A helical minibinder for an Anaerotruncus VRR-NUC protein

A tryptophan stands out on one helix of the target, a VRR-NUC domain-containing protein from Anaerotruncus, and both helices of a 63-residue minibinder are modelled against it. All structures here are computed, and every effect on binding comes from a prediction model's assessment of the interface, with nothing measured.

The target sequence is: MPIPTESEEQQQLFLWAQWMEGQHPELALLHHIPNEGKRSKATGGRLVAEGLRKGVPDICLPVPNAIYHGLYIELKRINGRASEDQKRWISALNNQGYRAAICFGWDEAAKVIMSYLNIKGGPHHVEE

The starting binder is: DKLEGLIRSLRSVITSLVELAAQFQEAVDDGDDDEAYAVLYMIKNASALGIEIIKQIEEELAQ

Structure prediction before any mutation:
Amino acid sequence: MPIPTESEEQQQLFLWAQWMEGQHPELALLHHIPNEGKRSKATGGRLVAEGLRKGVPDICLPVPNAIYHGLYIELKRINGRASEDQKRWISALNNQGYRAAICFGWDEAAKVIMSYLNIKGGPHHVEE
Amino acid sequence: DKLEGLIRSLRSVITSLVELAAQFQEAVDDGDDDEAYAVLYMIKNASALGIEIIKQIEEELAQ
């Protein structure tokens, strides 16, 4: 099989999250923060004026646990790499009490999400 | 409860597999090899998760 693209990995991650909502309803809050895309110069300038920031992680789970305020993930394909802006955002978020990680492939991201959800407590944990 | 959640996830996987199989057939009919591979990747992952969920259900039923 060809190496999946970053988009294919992200699509797979959100499909996985949909499947796992049956066991973890809080996964309905997993969402994509769209910071990339082809844009005209005028549209790009307007979005920056409205607060668009380079390097913000693409994926957020705004569910607190006993340790962290929420989860951010920068998802890359297997042979991808994070930009310096992305690394800086990850570090800054971790310093502010969020869990933030760079993940290579949907399955690594899914493991990080599951580890995050296994830390019980906070206002939105799900009882079994 | 745990068993109820597992059943909901299994149903979601099965629903996805039905839809993905149709999408795979369409990609093959259109000659869109890139899409066919992408959909097959999703089918593989759904199938693997489905098997894992079934194992967990079996453990719950054995208790």

That tryptophan is the target's Trp19. From the binder's first helix, Ser12, Val13 and Ser16 lie against it, with Ser16 also making a hydrogen bond, while Ser9 bonds to its backbone. Leu6, Arg8 and Ser9 cover the nearby target residues Gly22 and Gln23. The second helix brings Ala46 and Leu49 to the tryptophan, and its stretch from Tyr37 to Asn45 meets the target's N-terminal region and Trp106. Each variant is compared with the parent, meaning the best design so far.

The variant R8N/S16P/Q56K is expected to be a much weaker binder than the starting design. In the parent, Arg8 hydrogen-bonds to the backbone of target Gly22, Ser16 bonds to target Trp19, and Gln56 only grazes target Gln23. The variant cannot be placed reliably. Proline is a natural suspect, since it removes a hydroxyl and disrupts helical backbone bonding, but the three swaps cannot be separated.

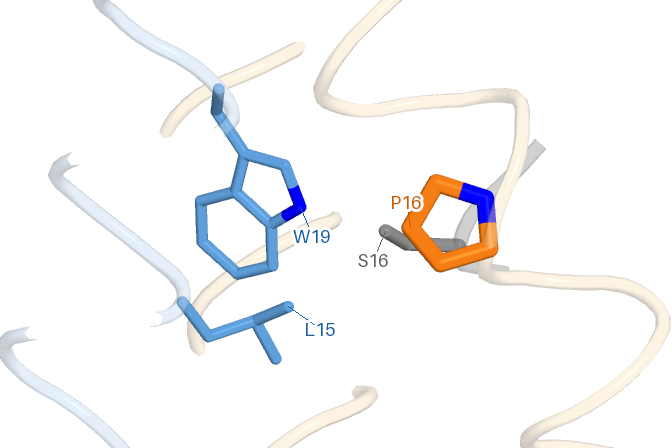
S16P laid onto the parent's pose near target Leu15 and Trp19, with the old side chain gray, the new one orange and target residues blue. These views use one predicted model apiece and draw its polar contacts as dashes; some don't hold up in repeat predictions, and the text doesn't count them.

With L6M, predicted binding is essentially unchanged, and the parent stays. Methionine rests on target Gln23 as leucine does, so either hydrophobic side chain seems to serve. Elsewhere, binder Ser9 loses its hydrogen bond to that glutamine, and Arg8 and Tyr37 lose their packing against target Gly22 and Met1, respectively, at no evident cost.

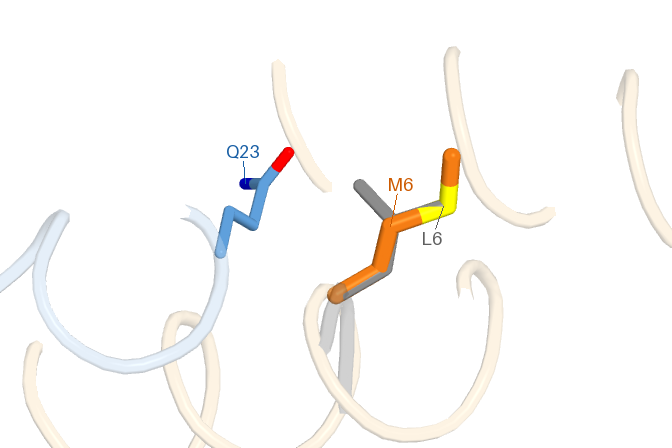
L6M beside target Gln23.

V13E/A46I/L49I should bind far more weakly, by the prediction. All three original side chains touch target Trp19, and Leu49 also reaches target Met20. No dependable complex emerges. Glutamate puts a charge against the indole and isoleucine needs more room than alanine, so any of several changes may spoil the fit around the ring.

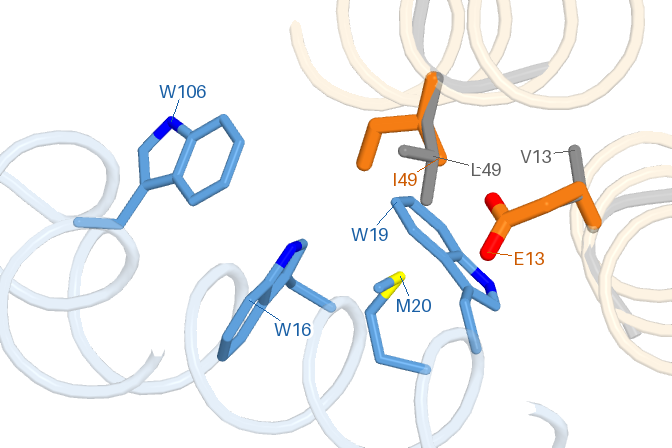
L49I and V13E overlaid on the parent's pose, with target Trp16, Trp19, Met20 and Trp106.

A weaker binder is expected from G5S/Y37S. The parent's Gly5 sits at the fringe of target Gly22 and Gln23, while Tyr37 covers target Met1 and Pro2. The variant's placement is uncertain, leaving open whether the cost lies in adding a side chain to the first helix or taking a broad ring from the second.

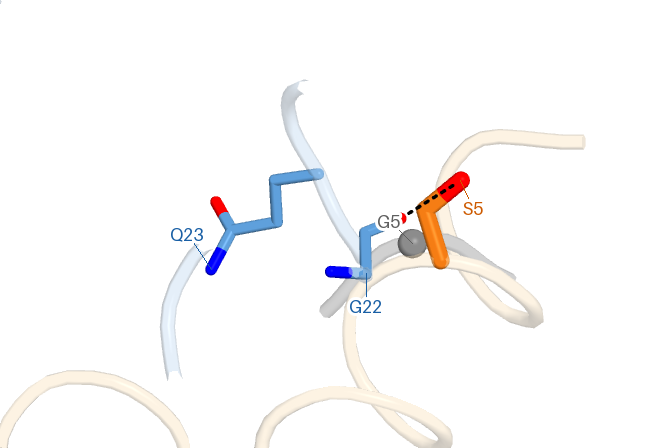
G5S near target Gly22 and Gln23.

R8T/L20I is also predicted to bind more weakly. Threonine is probably too short to reproduce the bond from binder Arg8 to the backbone of target Gly22, whereas binder Leu20 has only a glancing contact with target Leu15 to lose. Both new residues are beta-branched, which helices tend to disfavor, though there is no trustworthy pose to check either idea.

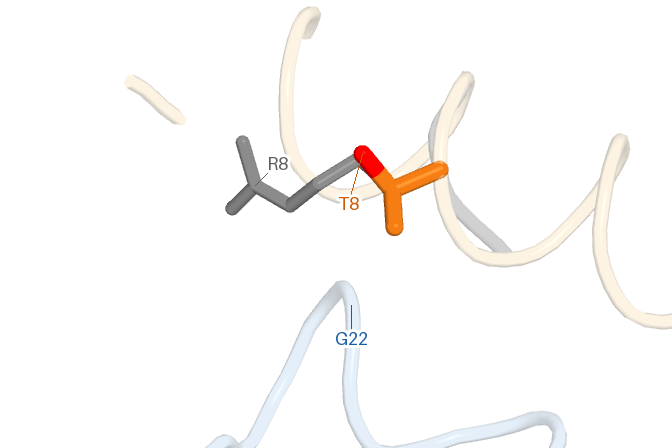
R8T next to target Gly22.

L40M leaves expected binding about where it was and is not kept. Leu40, on the binder's second helix, leans on target Met1, and the replacement hardly reaches it. That contact apparently contributes little.

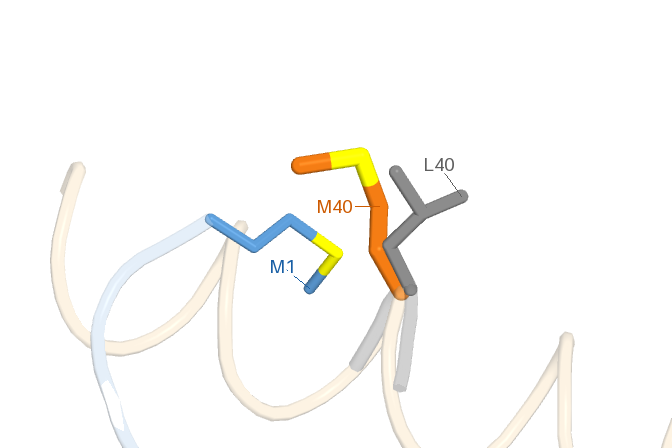
L40M alongside target Met1.

The single swap G5Q is expected to make a much weaker binder. The binder's glycine only skims target Gly22 and Gln23, yet with glutamine the model finds no convincing arrangement. A plausible reading is that having no side chain here lets the first helix approach the target closely, which would also fit the earlier variant containing G5S.

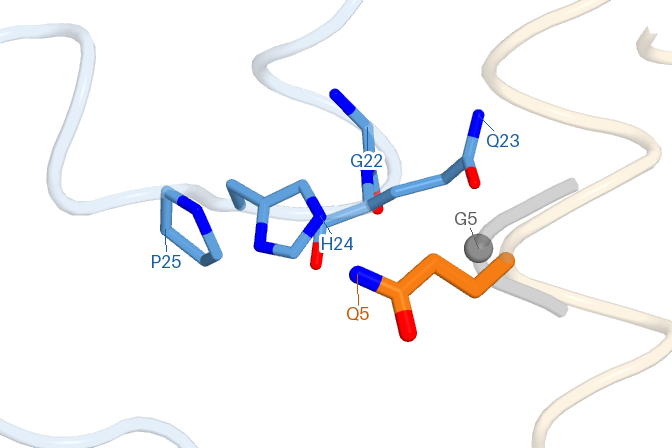
G5Q superimposed on the parent's pose, by target Gly22, Gln23, His24 and Pro25.

For G5P/S16F/Y41L, the prediction is far weaker binding. The parent's Tyr41 nestles among target Pro4, Gln12 and Trp106 and hydrogen-bonds to Glu9 and Trp106, bonds that a leucine side chain cannot make. The variant also puts proline in the first helix and a bulky ring where Ser16 meets target Trp19. It has no reliable pose, and each swap could contribute.

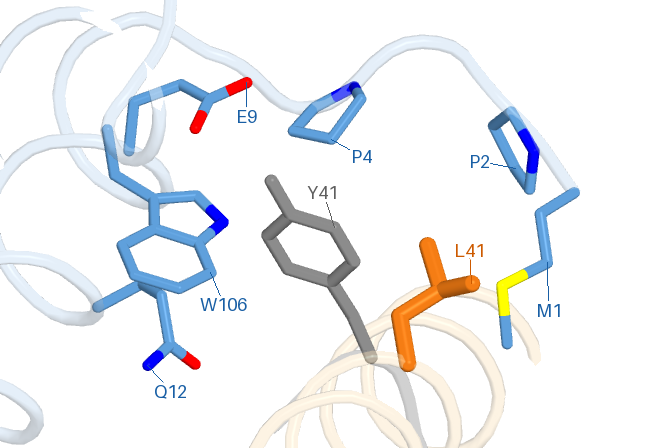
Y41L placed on the parent's pose, among target residues including Pro4, Glu9, Gln12 and Trp106.

S16R/Y37E is likewise expected to be a much weaker binder. A long, charged arginine replaces the small serine bonded to target Trp19, and a carboxylate replaces the ring lying over target Met1 and Pro2. Neither seems suited to these largely nonpolar partners, although the new contacts cannot be established.

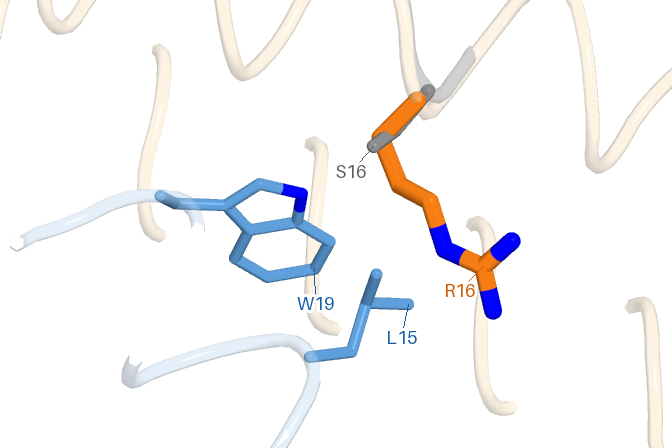
S16R set onto the parent's pose beside target Leu15 and Trp19.

Predicted binding weakens sharply with S9L/V13F. The parent's Ser9 hydrogen-bonds to target Gln23 and the backbone of Trp19, and Val13 fits against that tryptophan. Leucine gives up the hydroxyl, and both swaps add bulk where the chains already meet. Crowding and lost bonds could each explain why no clear docking is found.

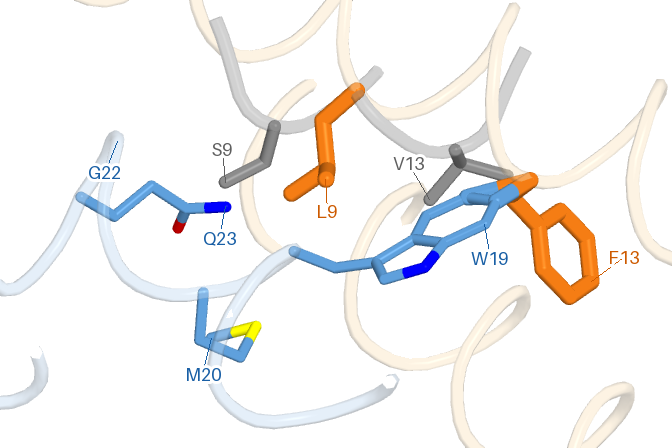
S9L and V13F with target Trp19, Met20, Gly22 and Gln23.

E35K/L40V/Q56G is expected to be a stronger binder, and it becomes the parent. All three swaps are on the second helix. Position 35 has no consistent target contact before or after, Val40 lacks leucine's steady contact with target Met1 in this model, and Gly56 drops a marginal one with target Gln23. The contacts do not explain the gain, and the swaps go forward together.

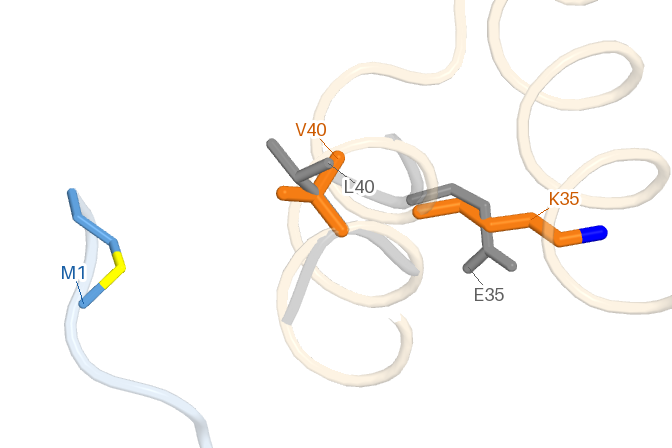
L40V and E35K shown with target Met1.

Adding M42Y gives a stronger predicted binder and is carried forward. In the parent, Met42 on the second helix lies against target Leu15. Tyrosine keeps that contact, extends across target Gln11 and Gln12, and hydrogen-bonds to Gln11. The gain belongs to this one swap, though it could come from the broad ring, the hydroxyl or both.

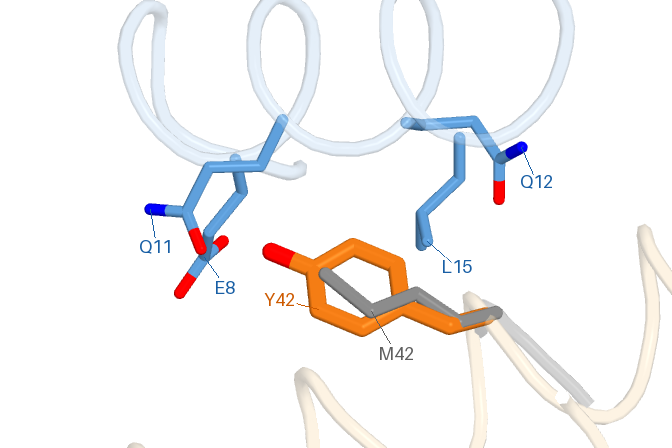
M42Y with target Glu8, Gln11, Gln12 and Leu15.

Against this new parent, L6K/S12D/L49Q is expected to bind more weakly. Binder Lys6 still meets target Gln23, and Asp12 and Gln49 still meet target Trp19, but position 49 no longer reaches target Met20. Binder Ser9 also loses a bond to the backbone of target Gln23, while Tyr42 gains contact with target Glu8. Since most contacts survive, the trouble may be the more polar surroundings offered to the tryptophan.

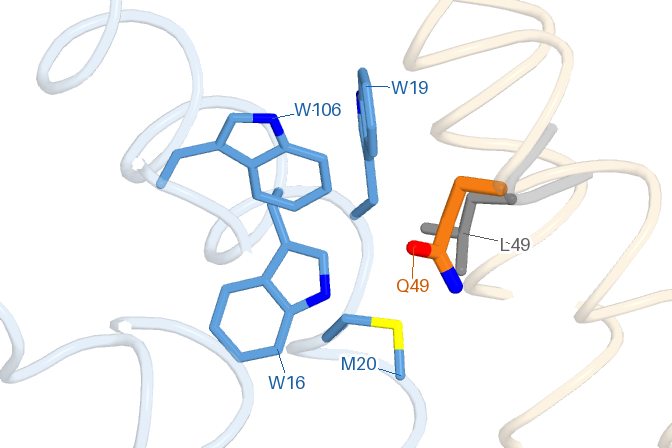
L49Q among target Trp16, Trp19, Met20 and Trp106.

S12A/A38S also comes out as a weaker binder in the prediction. Binder Ala12 stays against target Trp19, and Ser38 keeps alanine's contact with target Glu8 while adding a hydrogen bond. A contact between binder Val40 and target Met1, present in the current parent, disappears. The cause is unclear, but a new hydrogen bond need not pay off, because both partners must give up bonds to water.

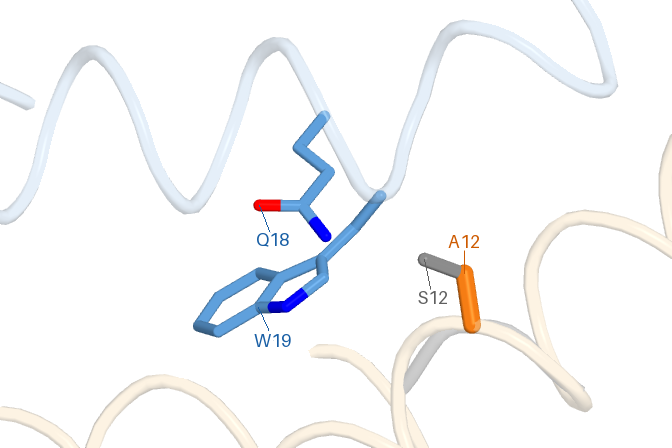
S12A beside target Gln18 and Trp19.

A much weaker binder is expected from Y37V/Y41H/N45Y. These swaps rework the second helix where Tyr37 covers target Met1 and Pro2, Tyr41 bonds to target Glu9 and Trp106, and Asn45 bonds to target Gln12. Shrinking both tyrosines while enlarging the asparagine probably upsets shape and bonding together, and the model cannot settle on a complex.

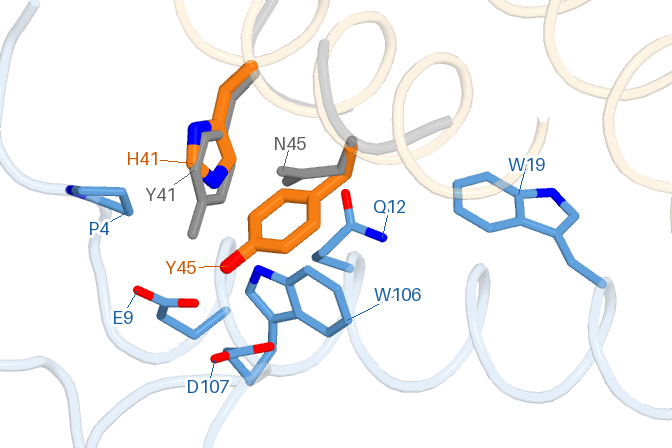
Y41H and N45Y laid over the parent's pose, with target residues including Glu9, Gln12 and Trp106.

S16A/Y37H/A46N is predicted to weaken binding greatly. The binder loses the hydroxyl that bonds to target Trp19, gains a polar amide where Ala46 touches that same residue, and offers a smaller ring to target Met1 and Pro2. With no secure pose, the blame cannot be divided, though the tryptophan's small neighbors are again involved.

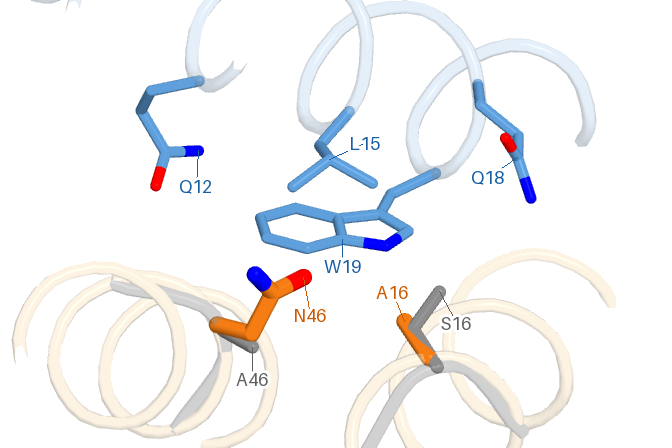
S16A and A46N on the parent's pose, near target Gln12, Leu15, Gln18 and Trp19.

With N45Q/A46K, expected binding is again far weaker. The parent's Asn45 bonds to target Gln12 and rests against target Trp106, and glutamine's extra methylene may misplace the amide. Lysine puts a long, charged chain where only a methyl group met target Trp19. Both are inferences from the parent, since the variant's position is unresolved.

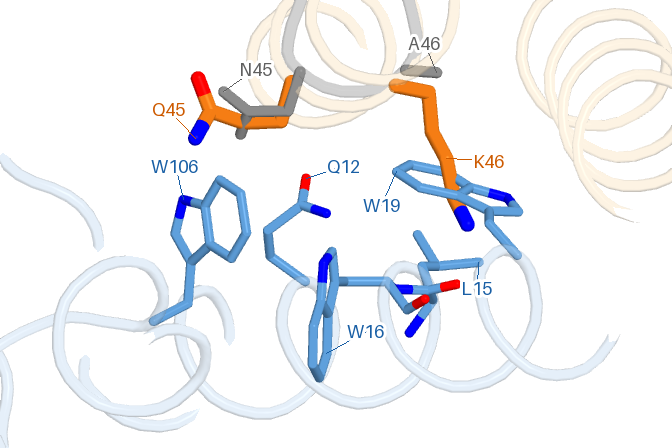
N45Q and A46K mapped onto the parent's pose, with target Gln12, Leu15, Trp16, Trp19 and Trp106.

Y42F/L49V is expected to be a stronger binder, and both swaps are kept. Binder Phe42 gives up the hydrogen bond to target Gln11 but lies across Glu8, Gln11, Gln12 and Leu15. Binder Val49 holds target Trp19 while letting go of Met20, and binder Tyr41 loses contact with target Gln12. Neither swap is isolated, but the result suggests that the hydroxyl at position 42 and the reach to target Met20 are both dispensable.

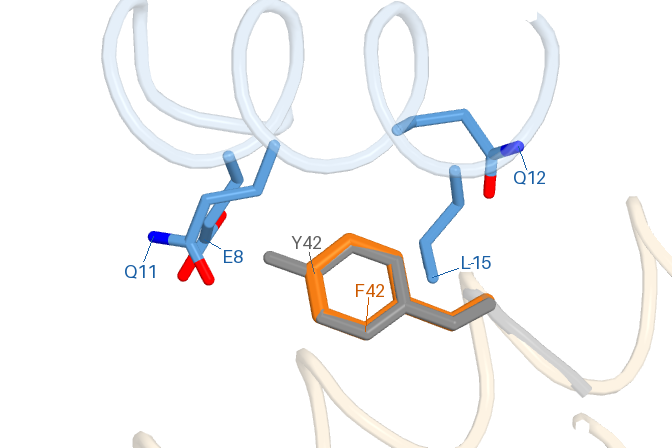
Y42F with target Glu8, Gln11, Gln12 and Leu15.

The best design overall carries E35K/L40V/M42F/L49V/Q56G and is expected to be a much stronger binder than the start. Its sequence is: DKLEGLIRSLRSVITSLVELAAQFQEAVDDGDDDKAYAVVYFIKNASAVGIEIIKGIEEELAQ

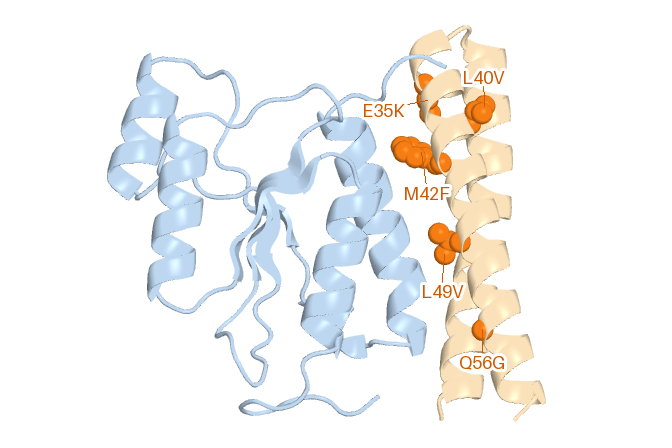
The whole final complex, with the target pale blue, the binder pale orange and side chains that differ from the start as orange spheres.

The predictions favor a binder that surrounds target Trp19 with compact, uncharged side chains: serines at 9, 12 and 16, valine at 13, alanine at 46 and a nonpolar residue such as valine at 49. Beside target Gly22 and Gln23, they favor keeping the binder's Gly5 and probably Arg8. On the second helix, they favor an aromatic ring at 42 across target Gln11, Gln12 and Leu15, together with Tyr37 over the target's N terminus, Tyr41 bonded to target Glu9 and Trp106, and Asn45 bonded to target Gln12. Binder positions 6 and 40 appear to tolerate modest hydrophobic changes.

The modelled outcomes argue against charge or bulk around the tryptophan, proline in the first helix, and smaller replacements for the binder's Tyr37 and Tyr41. The preferences at positions 5 and 42 have support from single swaps, while the others rest on combined swaps and modelled contacts and are less certain.